# Shaping a minibinder against a DUF7673 domain

How does a helical binder cover exposed aromatic rings while accommodating the charges around them? This site on a DUF7673 domain-containing protein from Paraburkholderia mixes tryptophan, phenylalanine and tyrosine with acidic and basic side chains. All structures and binding outcomes here are computed, and none is measured.

Target sequence: MSTHDPFAAFMNKVLRGYPHNQSLIDEGRVALRRLYEFALGDTGESCVIAMVLLGLYDATRFPLPVQELRMLDRTLIDDVLRVLRMDLLAGSANIHHYFWGGEKIFEHLAKFWDFGE

Starting 84-residue binder: SREFIESLSDEEFEELLKMVEDYQEIMENKYQELREEGADSEESSKGMKKVYREFLKEHGYTSKEFVRLYLDVMEVAQERENNQ

Folding the sequences together gives this model.
């Protein structure tokens, strides 16, 4: 029924005029998974990635000093940007909803690093 | 892999889920122990990472391998819950 609706066709065109939401979500979820795997490391970069993810999860508890991103190598910053594009441009849900069981997963990361909240 | 997890019987998956839950309990218990000891954030984080590394060594996983397994198991568990 709505496949011939001119307004629906227009709205689809508008959404395609901004970055494709589904493509952003698909790329962002894969990047998010890679970043989480990296965040359970023990390097300075792992610490920064953990701060990024927790900051997107709960900025009140986990403020992110944005300048810390400058220490990330190119591959890591590219994945951070993919997650940010998903979260800011395509997402209608908080970042932990892109993981199944996501609240538990993010709270585990918070305890792993224990940033002194 | 995700395909491996999806191929398991219900009983086999429940055993794997139990291992993941036991891991979570080990880490939670260590976290509470460190807080009771009055460890500061740096001491607590180091203690948590030590227990994590010991768990990986005991089971023969790299961190990347275990995290992938952990995330795959959690994903399948949620899907089974959603289908009920």

Mutations are in the binder, and each candidate is built from and compared with the best design so far.

## Y31H and E75K

What happens with histidine at 31 and lysine at 75?

Result: Predicted binding is weaker. Originally, binder Tyr31 rests against target Lys111 and binder Glu75 against target Trp100, but the candidate has no reliable placement. Lysine may be repelled by the target's nearby arginines, though either mutation could be responsible.

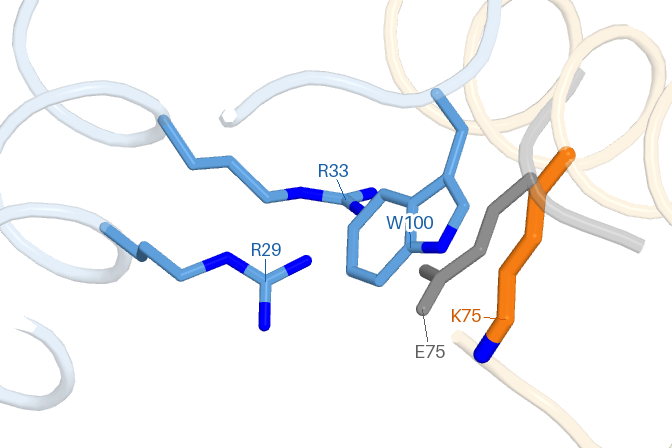
E75K near target Arg29, Arg33 and Trp100, with the old side chain gray, the new one orange and target residues blue. The close-ups each come from a single predicted structure, whose polar contacts are dashed; the text follows the consensus of the predictions, so the two can differ.

## Y52W and R53N

How do tryptophan at 52 and asparagine at 53 fare?

Result: The pair is expected to reduce affinity, and its docking is uncertain. Binder Tyr52 lies against target Phe112, while binder Arg53 has no steady partner, so crowding by the larger ring is a plausible cause.

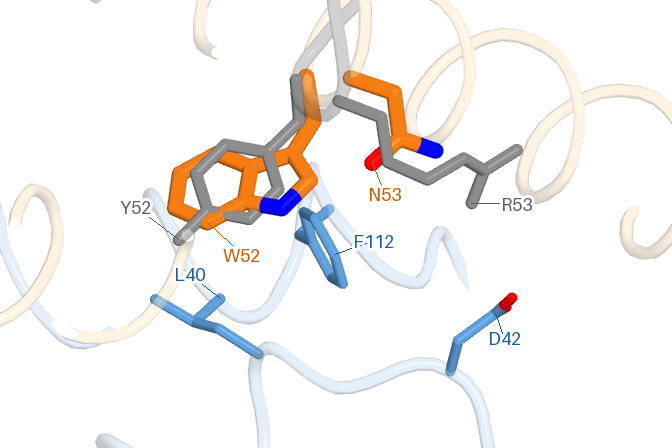
Y52W and R53N near target Leu40, Asp42 and Phe112.

## S45L and Y70I

What follows from two aliphatic replacements?

Result: Predicted affinity falls, with no dependable pose. Leucine cannot reproduce binder Ser45's hydrogen bond to the target's Trp113 backbone, and isoleucine lacks the ring that binder Tyr70 sets against target Ile105. Either loss could matter.

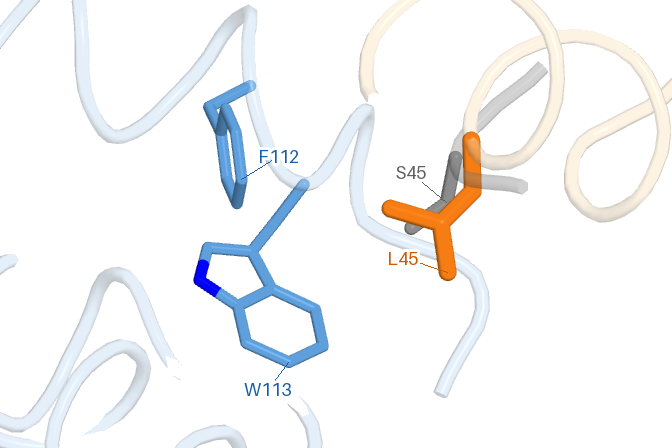
S45L beside target Phe112 and Trp113.

## Y70F and D72N

What is the effect of removing a hydroxyl and a charge?

Result: Predicted binding is essentially unchanged. Binder Phe70 still contacts target Ile105. At binder position 72, a salt bridge to target Arg33 becomes a hydrogen bond, while binder Glu75 gains a bridge to that arginine, perhaps compensating. The starting design is retained.

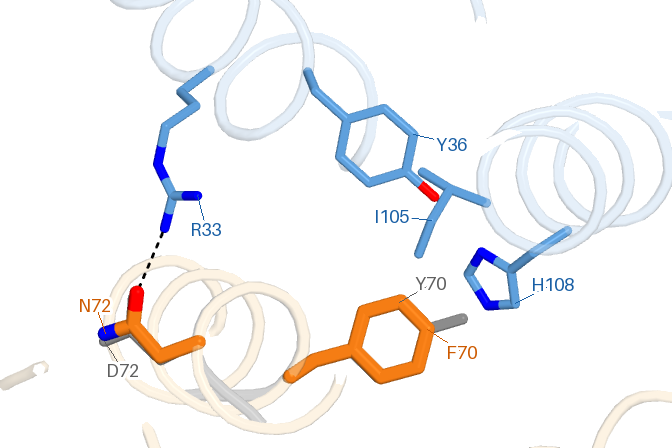
Y70F and D72N with target Arg33, Tyr36, Ile105 and His108.

## L71F and E75D

How does the site respond to a ring at 71 and a shorter acid at 75?

Result: Predicted affinity holds level. Binder Phe71 keeps leucine's contacts with target Arg33, Tyr36 and Ile105 and adds Phe99. Binder Asp75 stays against target Trp100, bonds to its backbone and forms salt bridges with Arg29 and Arg33. Among other shifts, binder Arg68 loses its bridge to target Glu37, possibly offsetting the gains. Neither mutation is kept.

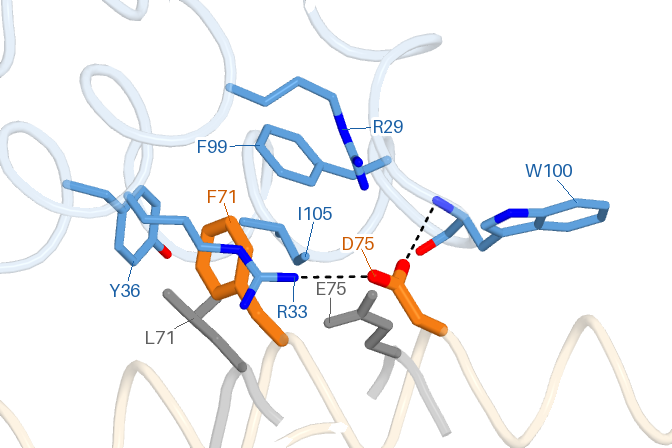
L71F and E75D among target Arg29, Arg33, Tyr36, Phe99, Trp100 and Ile105.

## S44Y

What does tyrosine do in place of serine at 44?

Result: The mutation is predicted to destabilize the complex. Binder Ser44 touches and hydrogen-bonds to target Asp114, whereas the tyrosine candidate cannot be placed with confidence. The ring is probably too large for this close approach.

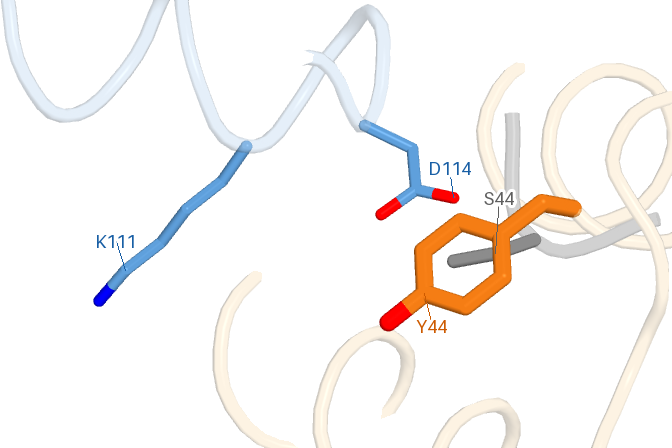
S44Y near target Lys111 and Asp114.

## E79W

How does tryptophan compare with glutamate at 79?

Result: Predicted binding is stronger. Binder Glu79 has no consistent contact, but Trp79 lies against target Trp100, plausibly burying exposed aromatic surface. Binder Met27 and Tyr70 also gain contact with target His108. With E79W, this becomes the best design so far.

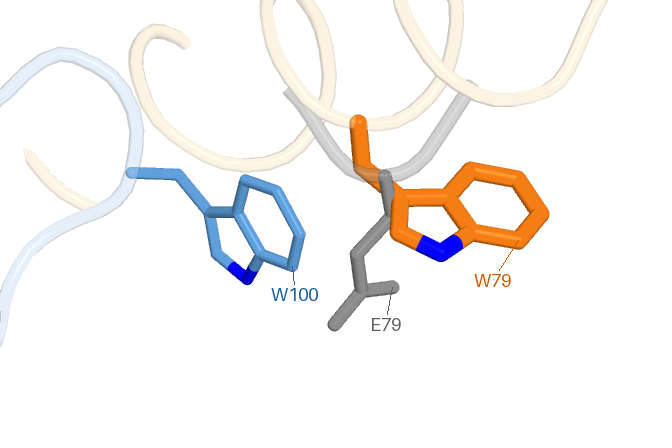
E79W beside target Trp100.

## S41L and R53N

What comes of leucine at 41 with asparagine at 53?

Result: Predicted affinity falls sharply, and no trustworthy pose emerges. Binder Ser41 hydrogen-bonds to the target's Asp114 backbone, which leucine's side chain cannot do. Binder Arg53 only grazes target Asp42, making the serine the likelier, though unproven, loss.

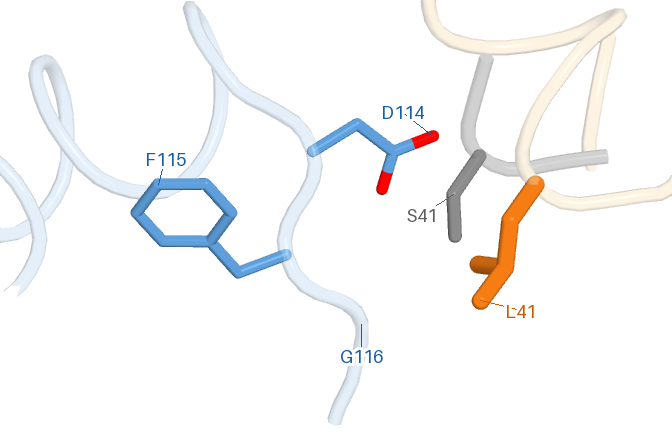
S41L near target Asp114, Phe115 and Gly116.

## S44L and E75F

How do hydrophobic side chains at 44 and 75 fare?

Result: The combination is computed to be highly unfavorable, leaving the binding geometry unresolved. Binder Ser44 bonds to target Asp114, while binder Glu75 now touches target Phe99 and Trp100 and bonds to the latter's backbone. Both replacements add nonpolar bulk where polar groups sit.

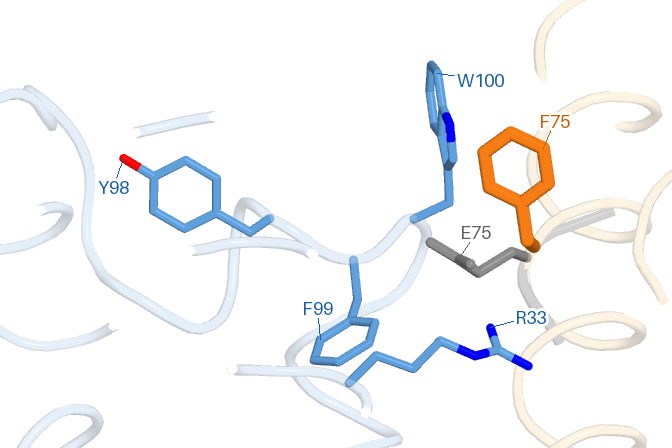
E75F laid onto the earlier design's pose, with target Arg33, Tyr98, Phe99 and Trp100.

## Y23H and E75F

What if phenylalanine at 75 accompanies histidine at 23?

Result: Predicted binding is much weaker, without a credible pose. Binder Tyr23 contacts and hydrogen-bonds to target His108, which the shorter histidine may not reach. Phenylalanine again removes binder Glu75's bond to the target's Trp100 backbone, but E75F is never tested alone.

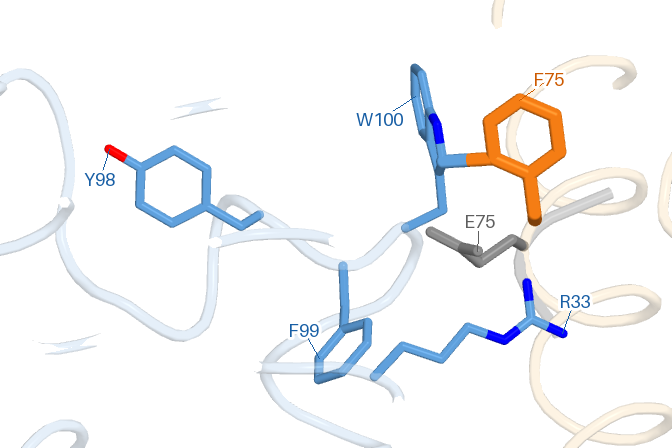
E75F near target Arg33, Tyr98, Phe99 and Trp100.

## S44T and E75S

What happens with small hydroxyl-bearing residues at 44 and 75?

Result: The pair is expected to enhance affinity. Binder Thr44 and Ser75 still touch target Asp114 and Trp100, respectively, but lose their predecessors' hydrogen bonds, so those bonds appear dispensable. Binder Ser45 gains bonds to the target's Phe112 and Trp113 backbone, perhaps reflecting a closer fit. Both mutations are carried forward.

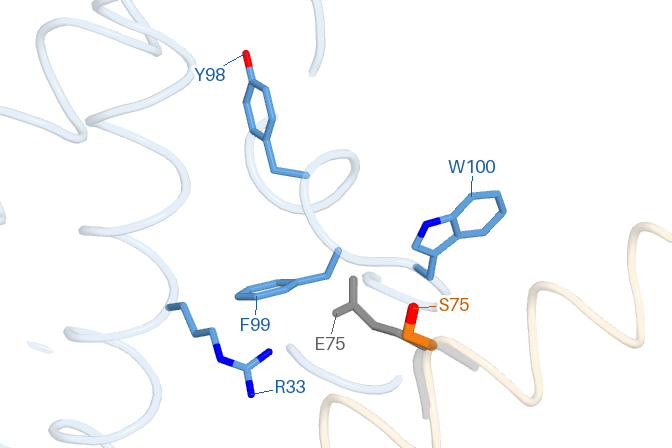
E75S with target Arg33, Tyr98, Phe99 and Trp100.

## L71F and N82D

How does phenylalanine at 71 behave alongside aspartate at 82?

Result: Predicted affinity rises. Binder Phe71 adds target Leu32 and Phe99 to leucine's partners, and binder Asp82 settles against target Trp100, which asparagine only brushes. Fuller packing may explain the gain, but L71F with E75D makes no net difference earlier, so the ring cannot take sole credit. Both mutations join the best design so far.

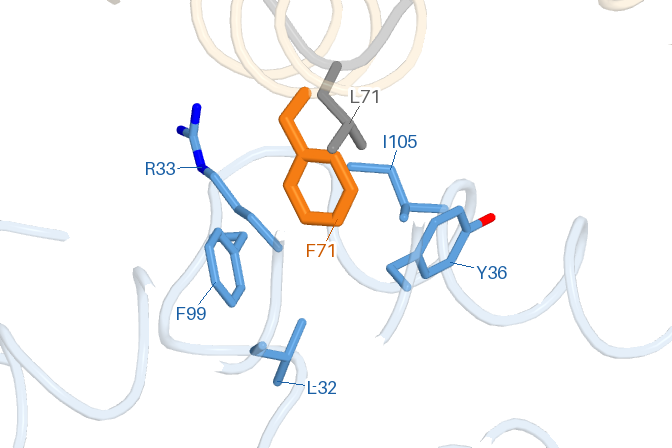
L71F among target Leu32, Arg33, Tyr36, Phe99 and Ile105.

## Y31E and N83Y

What follows from glutamate at 31 and tyrosine at 83?

Result: These mutations are predicted to destabilize the complex greatly. Binder Tyr31 touches target Lys111 and hydrogen-bonds to Asp114. Glutamate keeps the lysine contact but puts negative charge beside that aspartate. Repulsion may outweigh the new contacts that binder Tyr83 makes with target Pro6 and Trp100.

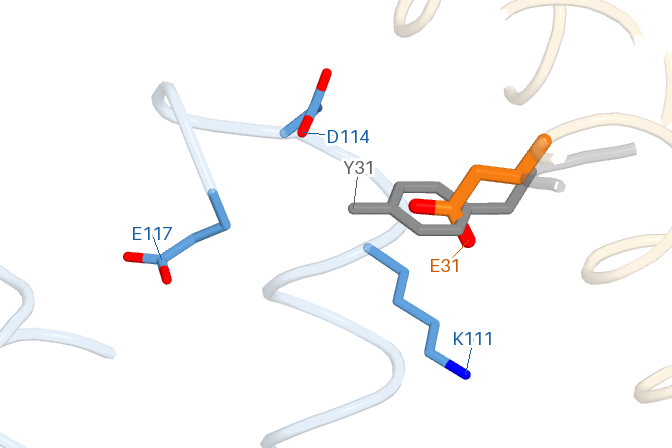
Y31E near target Lys111, Asp114 and Glu117.

## R35H and S45Y

What is the effect of histidine at 35 and tyrosine at 45?

Result: Predicted binding is far weaker. Binder Arg35's salt bridge to target Asp114 disappears. Binder Tyr45 touches more of the target but trades serine's bond to the Phe112 backbone for bonds to the Gly41 and Asp42 backbone. Binder Lys49 loses target Trp113, suggesting that the ring displaces useful packing.

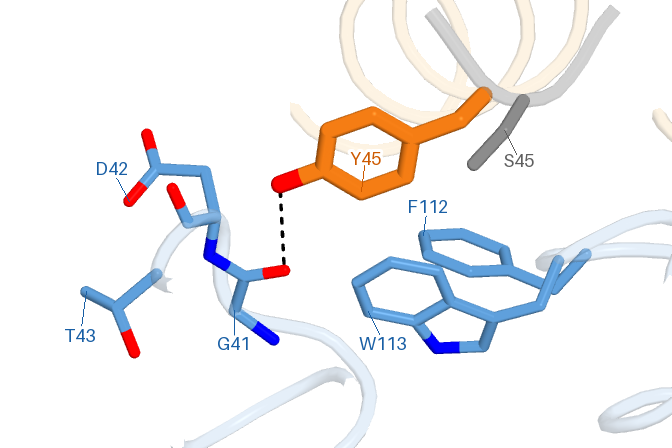
S45Y among target Gly41, Asp42, Thr43, Phe112 and Trp113.

## S63N and W79V

How do asparagine at 63 and valine at 79 compare?

Result: The pair is expected to reduce affinity substantially. Binder Ser63 touches and hydrogen-bonds to target Glu37, whereas asparagine bonds only to its backbone. Binder Val79 still meets target Trp100 but presumably covers less of it than tryptophan does. Their separate effects are unknown.

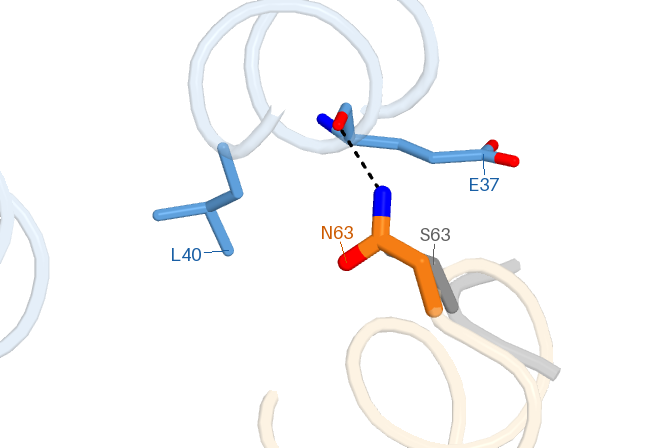
S63N beside target Glu37 and Leu40.

## F71N

What does asparagine do at 71?

Result: Predicted affinity drops steeply, and the model finds no convincing pose. Binder Phe71 nestles among target Leu32, Arg33, Tyr36, Phe99 and Ile105. A small polar amide probably leaves this largely hydrophobic pocket underfilled, whereas leucine and phenylalanine both suit it.

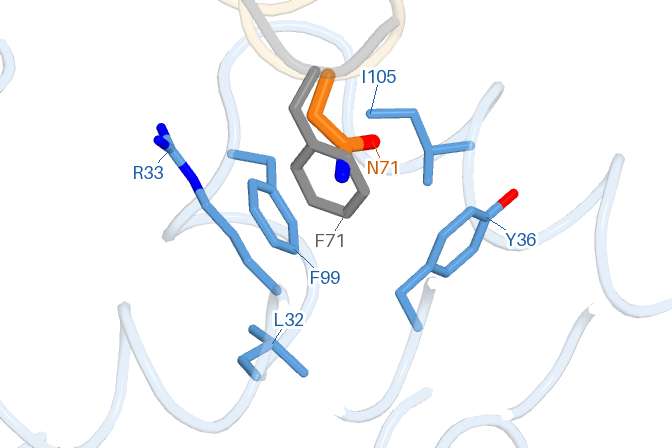
F71N among target Leu32, Arg33, Tyr36, Phe99 and Ile105.

## The overall best design

The best design carries S44T, L71F, E75S, E79W and N82D. Its predicted binding is far stronger than the starting design's, and its interface is modelled with confidence.

Final sequence: SREFIESLSDEEFEELLKMVEDYQEIMENKYQELREEGADSEETSKGMKKVYREFLKEHGYTSKEFVRLYFDVMSVAQWREDNQ

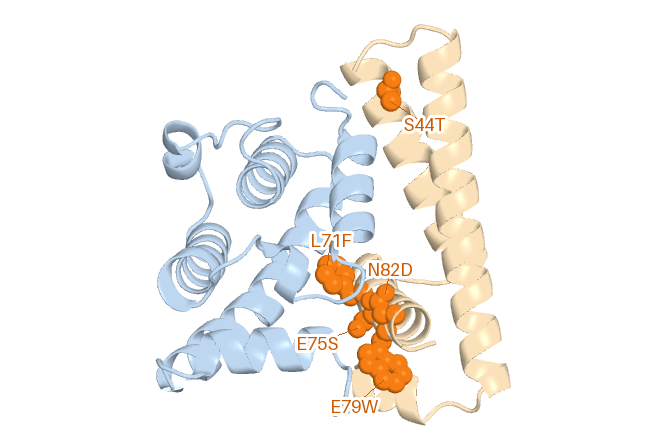
The final complex, with the target pale blue, the binder pale orange and side chains that differ from the start as orange spheres.

## What this target wants from a binder

The predictions favor hydrophobic coverage at two neighboring spots: binder Phe71 in the pocket around target Tyr36 and Ile105, and binder Trp79 against target Trp100. These positions have the clearest support from single mutations. The favored design also covers target Phe112 with binder Met27, Met48 and Tyr52, and keeps binder Tyr23 and Tyr70 against target His108.

Along the target's Phe112 to Asp114 stretch, the predictions favor small hydroxyl-bearing residues at binder positions 41, 44 and 45. Binder Tyr31 and Arg35 complement target Asp114, while binder Ser63 bonds to target Glu37.

The predictions argue against a small polar residue at binder position 71 and a bulky one at 44. Less certainly, because the evidence comes from paired mutations, they also disfavor bulk at 41 and 45, phenylalanine or lysine at 75, and negative charge at 31 beside target Asp114.